The surface covered by this minibinder is a helix bearing two exposed arginines, the loop that follows it, and the near end of the next helix. It belongs to a bacterial protein containing an AraC/XylS-type helix-turn-helix domain. Nothing here has been measured: the structures and all effects on binding are predictions.

Target sequence: MLFHRDMLELPLIQANPALRDQLRELADQSLGRLGQRSFSVTVSELVHQHPQAGKDDIAALLAISGRHLSRKLAEEGFSFKHLRDRELQQLACRALERGDKIAGISAELGFSDESAFSRSFRRWTGMSPSQYRA

Starting binder: STEIFIKVVRFRDENGEVKTGLRVSMLEPDDDVQNYFVDEDGKLYAAEGFEASVEIKSDKSDEELLEELRSYDDPNVKALLELIEEMRRAQ

Predicted starting complex, target first:
Amino acid sequence: MLFHRDMLELPLIQANPALRDQLRELADQSLGRLGQRSFSVTVSELVHQHPQAGKDDIAALLAISGRHLSRKLAEEGFSFKHLRDRELQQLACRALERGDKIAGISAELGFSDESAFSRSFRRWTGMSPSQYRA
Amino acid sequence: STEIFIKVVRFRDENGEVKTGLRVSMLEPDDDVQNYFVDEDGKLYAAEGFEASVEIKSDKSDEELLEELRSYDDPNVKALLELIEEMRRAQ
């Protein structure tokens, strides 16, 4: 395991929690600051701006096919469904915390009805929208 | 026609321990993605969706990390590299 011993970042990170936190923060900034932004970050931002958009809609905004978008995401270990669900969960949680009506949140996020939204929200968070707000 | 993507990554296991290994991503025809992680001991982790795994960014390219793994003389690492080669040929 010679090259693993030469990869001393793990011992340094474990030995110094403050350095570990600094490196984690820097890694997060690197993902956000670069013209070298990951493709998944770009897709996540487009979903945030277009919460009702499907995979083919987002792919069209990027001038690629839906399957090509799926490949690029899979190279990073993501599916479009997972990225969309994550963004919709964040939008839903923020809207619930603002006191927005559940019917309005459901419509804004592109669900067919409140029941469909509530099932997805429970799947994402483990609780109903009403429970989350309580 | 499942497509397979393999990336050498650093990730946190269920105990928060940082490991070096492989993420095997399987892209299904319906665009669903299943991820598996294999650490340097050959232990397999099945991730349920994206949120089950935490990846730490590496400064090294995939080929640099793979070449470093090839230099390691351990039966488990060798078995892992053989699995990678088999999966790459399946693409």
């Amino acid at each position: 395991m010679l090259f693993h011993r030469d990869m001393l970042e793990l011992p340094l990170i474990q030995a110094n929690p403050a350095l570990r936190d600094q490196l984690r923060e820097l890694a997060d900034q690197s993902l956000g600051r670069l013209g070298q932004r990951s493709f998944s970050v770009t897709v996540s931002e487009l979903v945030h701006q277009h919460p009702q958009a499907g995979k083919d809609d987002i792919a069209a905004l990027l001038a690629i096919s839906g399957r090509h978008l799926s490949r690029k995401l899979a190279e990073e270990g993501f599916s479009f469904k997972h990225l969309r669900d994550r963004e919709l969960q964040q939008l839903a949680c923020r809207a619930l915390e603002r006191g927005d009506k559940i019917a309005g949140i459901s419509a804004e996020l592109g669900f067919s009805d409140e029941s469909a939204f509530s099932r997805s929200f429970r799947r994402w968070t483990g609780m109903s929208p009403s429970q989350y707000r309580a | 026609s499942t497509e397979i993507f393999i990336k050498v990554v650093r990730f946190r296991d269920e105990n928060g321990e940082v490991k070096t290994g492989l993420r095997v991503s399987m892209l299904e025809p319906d665009d669903d993605v299943q991820n598996y992680f294999v650490d340097e001991d050959g232990k397999l982790y099945a991730a349920e969706g994206f949120e089950a795994s935490v990846e730490i960014k590496s400064d090294k390219s995939d080929e640099e990390l793979l070449e470093e793994l090839r230099s390691y003389d351990d039966p488990n690492v060798k078995a892992l590299l053989e699995l990678i080669e088999e999966m790459r040929r399946a693409q």

The binder meets this surface mainly with its first three strands and a loop. Each mutant is built on the incumbent, the best design so far, and is compared with it. All changes are to the binder.

## Mutant 1: R12K and R23H

In the first strand, R12 has no steady contact with the target. R23, in the second, hydrogen-bonds to the backbone of target E75 and E76 and lies against E76 and G77. The calculation is indifferent to the pair, so the incumbent stays. K12 is also out of contact, and H23 only grazes target E76 and G77 in a shifted pose. The arginine's hydrogen bonds appear dispensable in this setting.

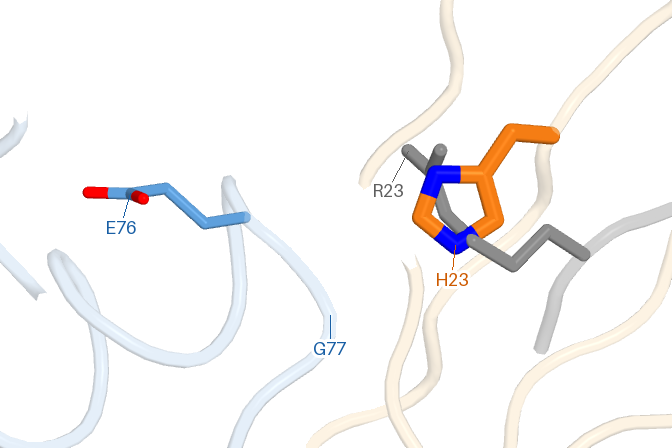
R23H beside target E76 and G77, with the old side chain in gray, the new one in orange and target residues in blue. Throughout, dashed lines are the polar contacts of just the one model drawn; the discussion ignores those that don't recur across predictions.

## Mutant 2: F5D and G49H

F5, in the first strand, rests on target R71, A74 and E75, while loop residue G49 just brushes target H82. This mutant is strongly disfavored by the calculation. It yields no reliable pose. Aspartate would replace a broad nonpolar ring with a negative charge near target E75, a plausible cause, though G49H may contribute.

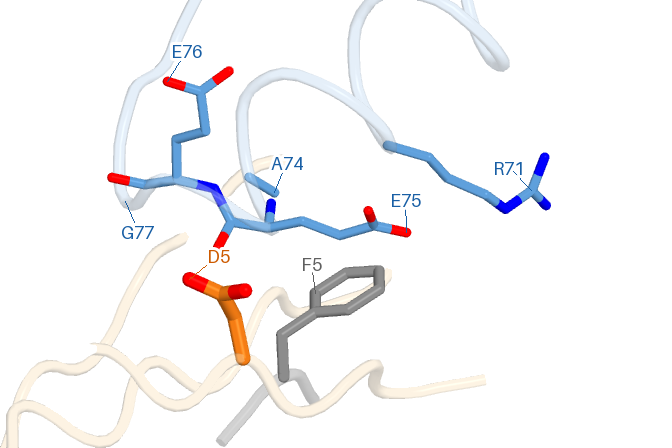
F5D with target R71, A74, E75, E76 and G77.

## Mutant 3: L27Q, E40K and L69Y

Second-strand L27 sits against target R67, S70, R71 and A74. Neither E40, in a loop, nor L69, in the first helix, has a lasting contact. The calculation disfavors the trio by a wide margin and cannot place the binder with confidence. Suspicion falls on L27Q, the only change at the interface, but this mutant does not isolate it.

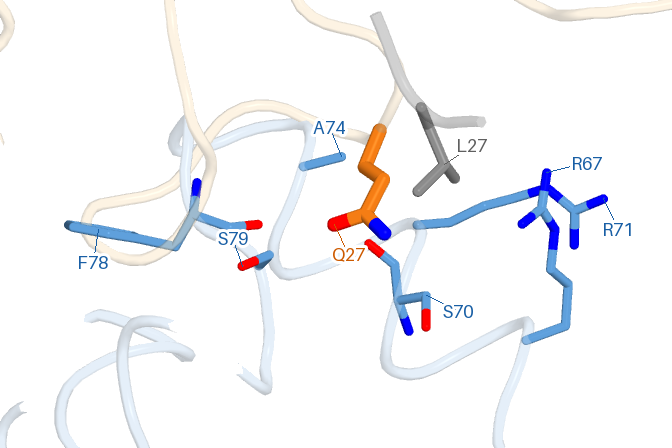
L27Q with target R67, S70, R71 and A74.

## Mutant 4: R23A and F50I

R23 bonds to the backbone of target E75 and E76. Loop residue F50 lies on target F78, H82 and R86, and its backbone hydrogen-bonds to H82. Together the changes are heavily disfavored, leaving no trustworthy pose. Both side chains shrink, so thinning two contacts at once may be the cause.

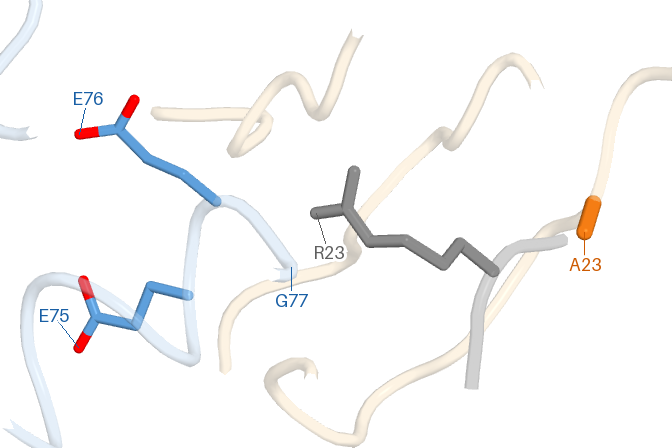
R23A with target E75, E76 and G77.

## Mutant 5: R23N, L27G and E68R

R23 reaches target E75 to G77, L27 covers the helix from target R67 to A74, and E68, in the binder's first helix, makes no steady contact. The calculation strongly disfavors this combination. No dependable pose emerges. Glycine removes the leucine's packing surface and tends to loosen a strand, although the other changes could share the blame.

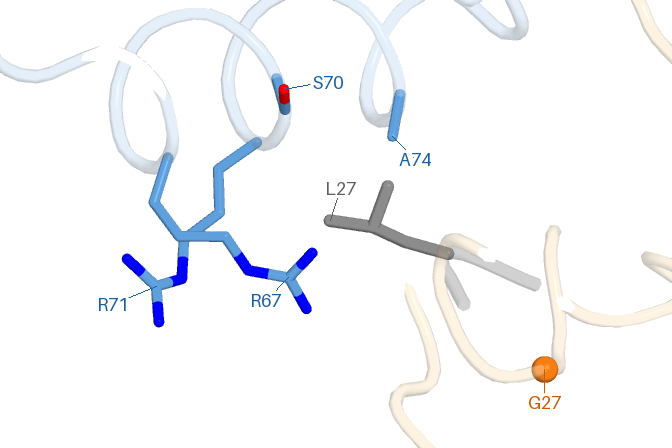
L27G with target R67, S70, R71 and A74.

## Mutant 6: E3H

E3, in the first strand, forms salt bridges with target R67 and R71 and also leans on R71. This single change is sharply disfavored, and the binder's placement becomes uncertain. Histidine is mostly uncharged at neutral pH, so the likely loss is the negative charge that pairs with both arginines.

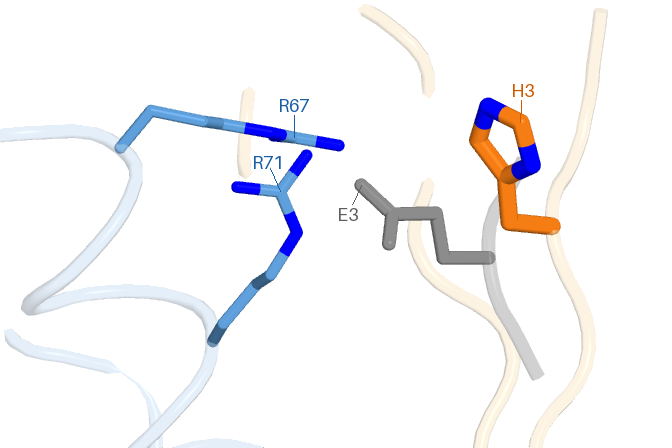
E3H with target R67 and R71.

## Mutant 7: L27Q

The leucine that lies against target R67, S70, R71 and A74 now changes alone. The calculation disfavors it strongly and finds no credible pose. L27Q is therefore enough to account for mutant 3. The patch looks polar, but the alanine and the hydrocarbon stems of the arginines probably form a nonpolar seat that suits leucine better than an amide.

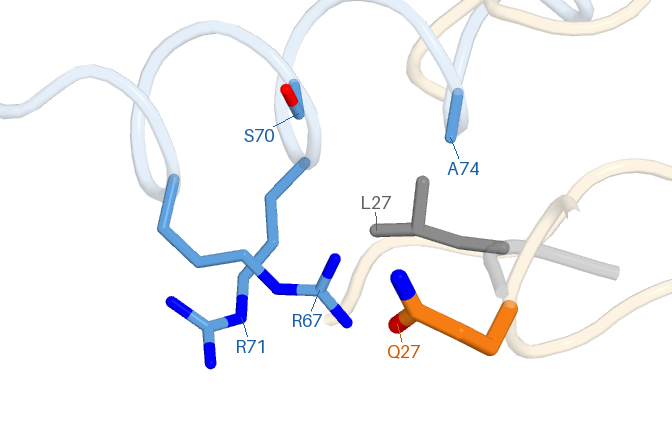
L27Q alone, with target R67, S70, R71 and A74.

## Mutant 8: F5M and V33S

F5 covers target R71, A74 and E75, and third-strand V33 nestles against target A74, F78 and S79. The pair is greatly disfavored, with no reliable pose to inspect. Methionine lacks the flat ring, and serine is smaller and more polar than valine. Either could weaken the packing around target A74.

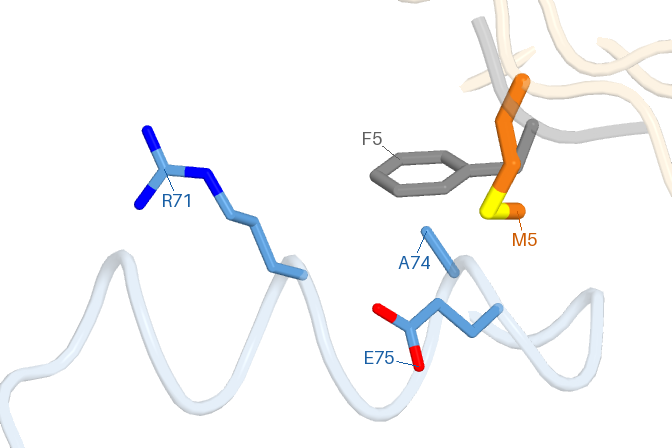
F5M with target R71, A74 and E75.

## Mutant 9: F5W and F50V

F5 rests on target R71, A74 and E75, and F50 on target F78, H82 and R86. The calculation rates this mutant about level with the incumbent, which is kept. W5 holds the same three partners, suggesting that another aromatic ring can serve. As the pose shifts, V50 only skims target G77, and binder E51 settles on target F78, perhaps compensating for the lost phenylalanine.

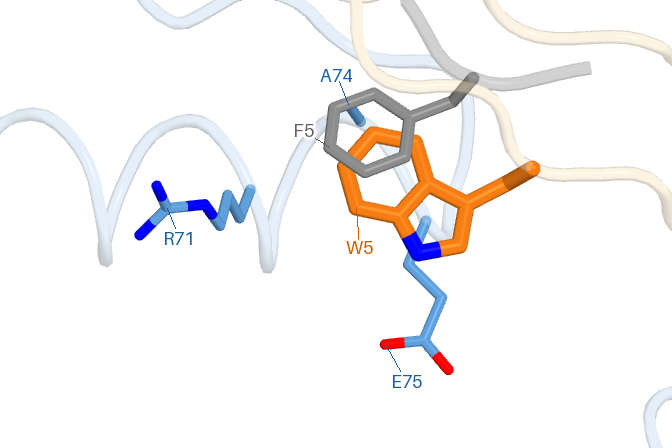
F5W with target R71, A74 and E75.

## Mutant 10: L27T and F50Y

L27 contacts target R67, S70, R71 and A74, while F50 contacts target F78, H82 and R86. The result is strongly disfavored by the calculation. Without a dependable pose the cause is uncertain. A short, polar threonine at position 27 fits the earlier sensitivity there, but the added hydroxyl at position 50 cannot be cleared.

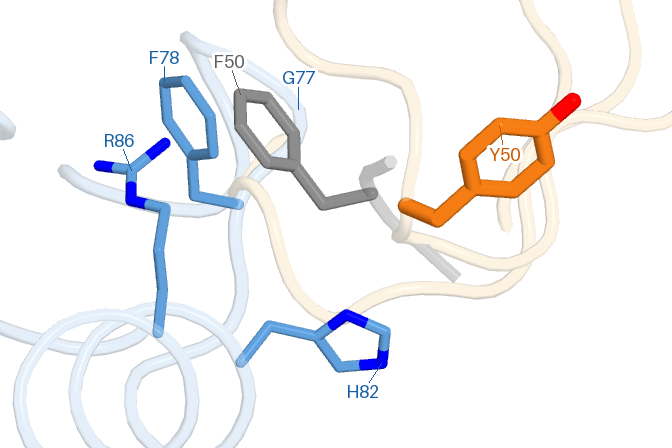
F50Y with target G77, F78, H82 and R86.

## Mutant 11: E68D

E68 lies in the first helix and has no steady target contact. The calculation favors the shorter acid, and E68D is carried forward in a new incumbent. D68 does not engage the target either, but the pose shifts. Binder F50 trades target H82 for G77, and binder L83 gains target L12 and N16. The effect is presumably indirect, and the contacts do not reveal its cause.

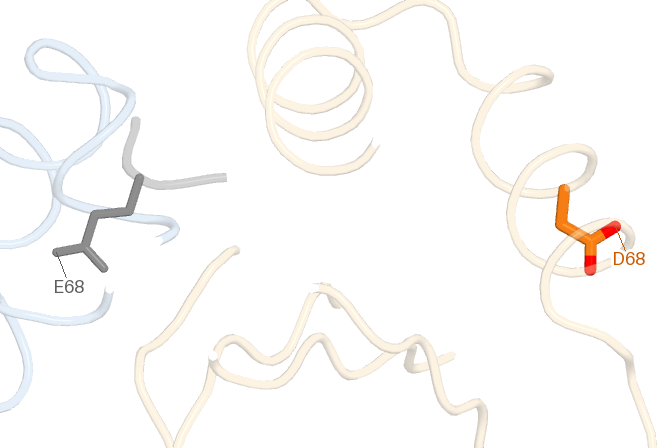
E68D, with no target residue close enough to draw.

## Mutant 12: R23T, S25D and L83M

In this incumbent, R23 bonds to the backbone of target E75 and lies on E76 and G77. Its strand neighbor S25 grazes target A74 and G77, and L83, in the second helix, touches target L12, A15 and N16. The three are heavily disfavored and give no convincing pose. Removing a positive charge and adding a negative one near target E75 and E76 could be repulsive, though no change is isolated.

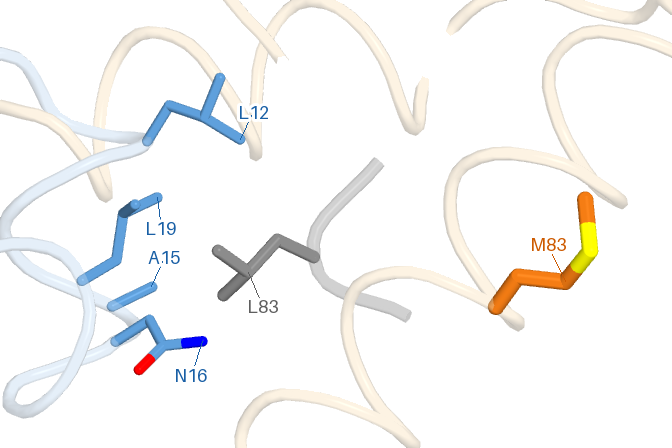
L83M with target L12, A15, N16 and L19.

## Mutant 13: E3W and T20V

E3 pairs with target R67 and R71, and second-strand T20 rests on target L10. This mutant is disfavored by the calculation. W3 still lies on target R71 but forms neither salt bridge, and V20 hardly reaches target L10. The shifted pose also loses contacts from binder D31, F50 and L83. As with E3H, the missing charge is a likely cause, although T20V may add to it.

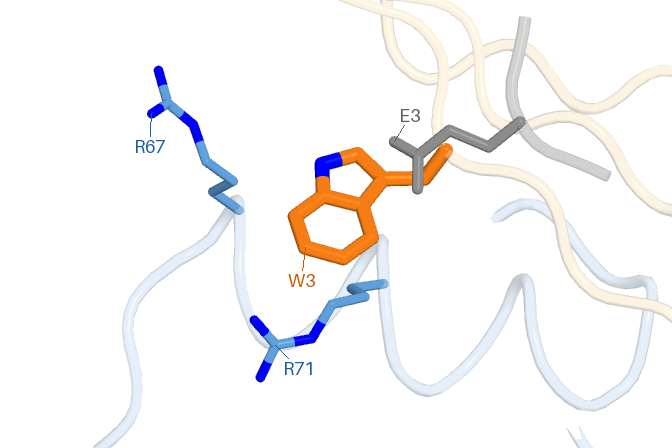
E3W with target R67 and R71.

## Mutant 14: L27A, V33A and F50N

L27 and V33 flank target A74, with V33 also reaching target F78 and S79. F50 now lies on target G77 and F78. The calculation disfavors the set severely, and no pose is reliable. Three hydrophobic side chains become smaller or polar together, probably stripping away too much packing.

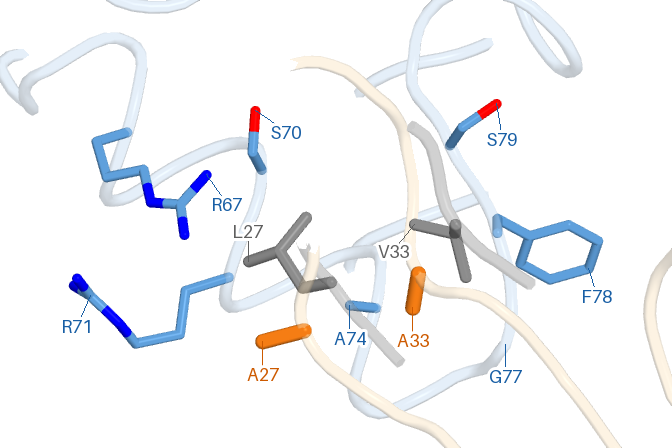
L27A and V33A with target R67, S70, R71, A74 and F78.

## Mutant 15: I84L

I84, in the second helix, has no lasting contact with the target. The swap is disfavored. L84 makes only glancing contact with target A27, and the binder adopts a different pose. Moving the side chain's branch point may alter the binder's own packing, but the contacts leave the result unexplained.

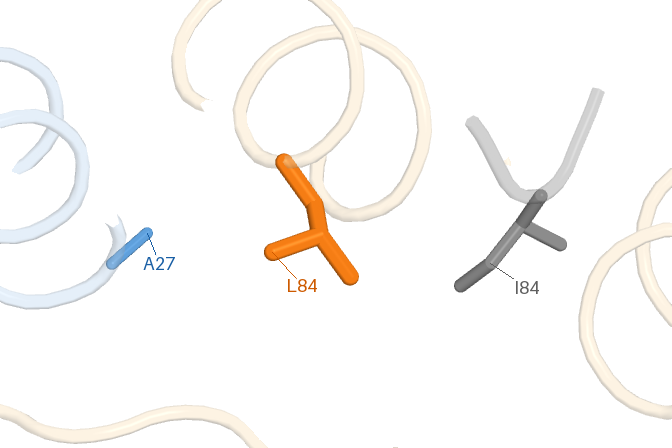
I84L beside target A27.

## Mutant 16: V18E and E55D

Neither V18, in the second strand, nor E55, in the fifth, touches the target steadily. The pair is favored by the calculation, and both changes join E68D in the incumbent. The new residues also stay out of contact. In the shifted pose, binder F50 loses its packing on target G77, and binder L83 leaves target L12 and N16. These losses do not explain the gain, and neither change can be credited alone.

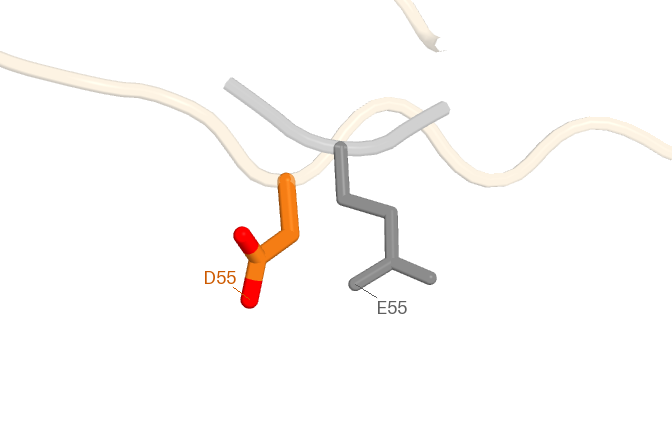
E55D, with no target residue near enough to show.

## Mutant 17: T20N, F50P and I56V

T20 now lies on target L23 and R24, F50 merely brushes target G77 and F78, and loop residue I56 has no steady contact. The calculation favors this mutant, so all three changes are kept. N20 and V56 make no lasting contact. P50 fits against target E76, G77 and F78, and its backbone hydrogen-bonds to target R20.

With the shift in pose, binder E48 meets target L12 and Q14 and forms a backbone hydrogen bond with target I13, while binder R23 lifts off target E76 and G77. Proline may stiffen the loop in a useful shape, though its share of the gain is not isolated.

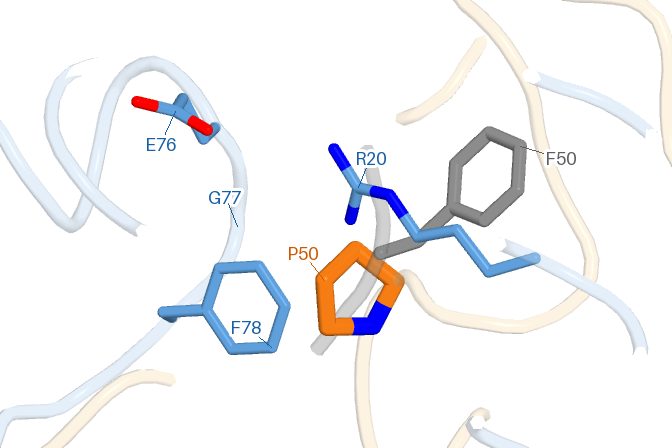
F50P with target R20, E76, G77 and F78.

## The resulting design

Mutant 17 is the best design overall, carrying V18E, T20N, F50P, E55D, I56V and E68D. The calculation strongly favors it over the start and models its interface with confidence.

Final binder: STEIFIKVVRFRDENGEEKNGLRVSMLEPDDDVQNYFVDEDGKLYAAEGPEASVDVKSDKSDEELLEDLRSYDDPNVKALLELIEEMRRAQ

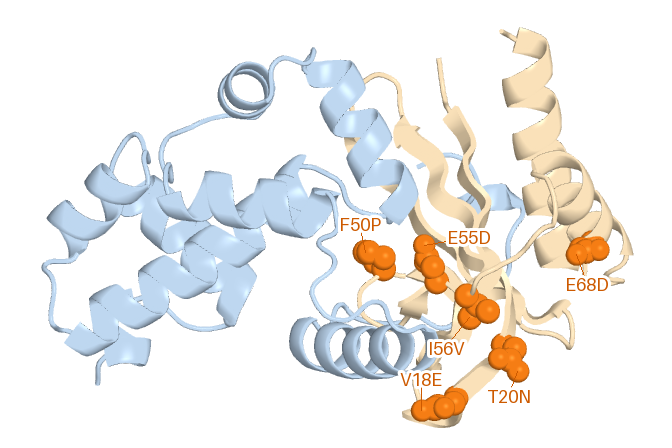
The final complex, with the target in pale blue, the binder in pale orange and the side chains that differ from the start as orange spheres.

## What this target wants

The predictions favor acidic side chains facing the target's basic residues, with nonpolar packing around target A74. Binder E3 pairs with target R67 and R71, and binder D31, which was never varied, pairs with target K55 and R67. Single changes most clearly support keeping the binder's E3 and L27. Evidence from combined changes suggests an aromatic ring at binder position 5 and a hydrophobic residue such as valine at 33.

The final model also covers the target's N-terminal region. Binder Y36, F37, L44 and Y45 lie along target F3, M7, L10, P11 and I13, while binder A46 and E48 form backbone hydrogen bonds with that stretch. Binder P50 caps the target loop at G77, and binder E51 forms a salt bridge with target R86. Apart from position 50, these positions were not varied.

The predictions argue against removing the charge at binder position 3, putting small or polar residues at 27, or trimming several packing side chains together. Positions 23 and 50 allow some substitution, depending on the accompanying changes. Positions away from the interface also deserve attention, since changes there move predicted binding in both directions.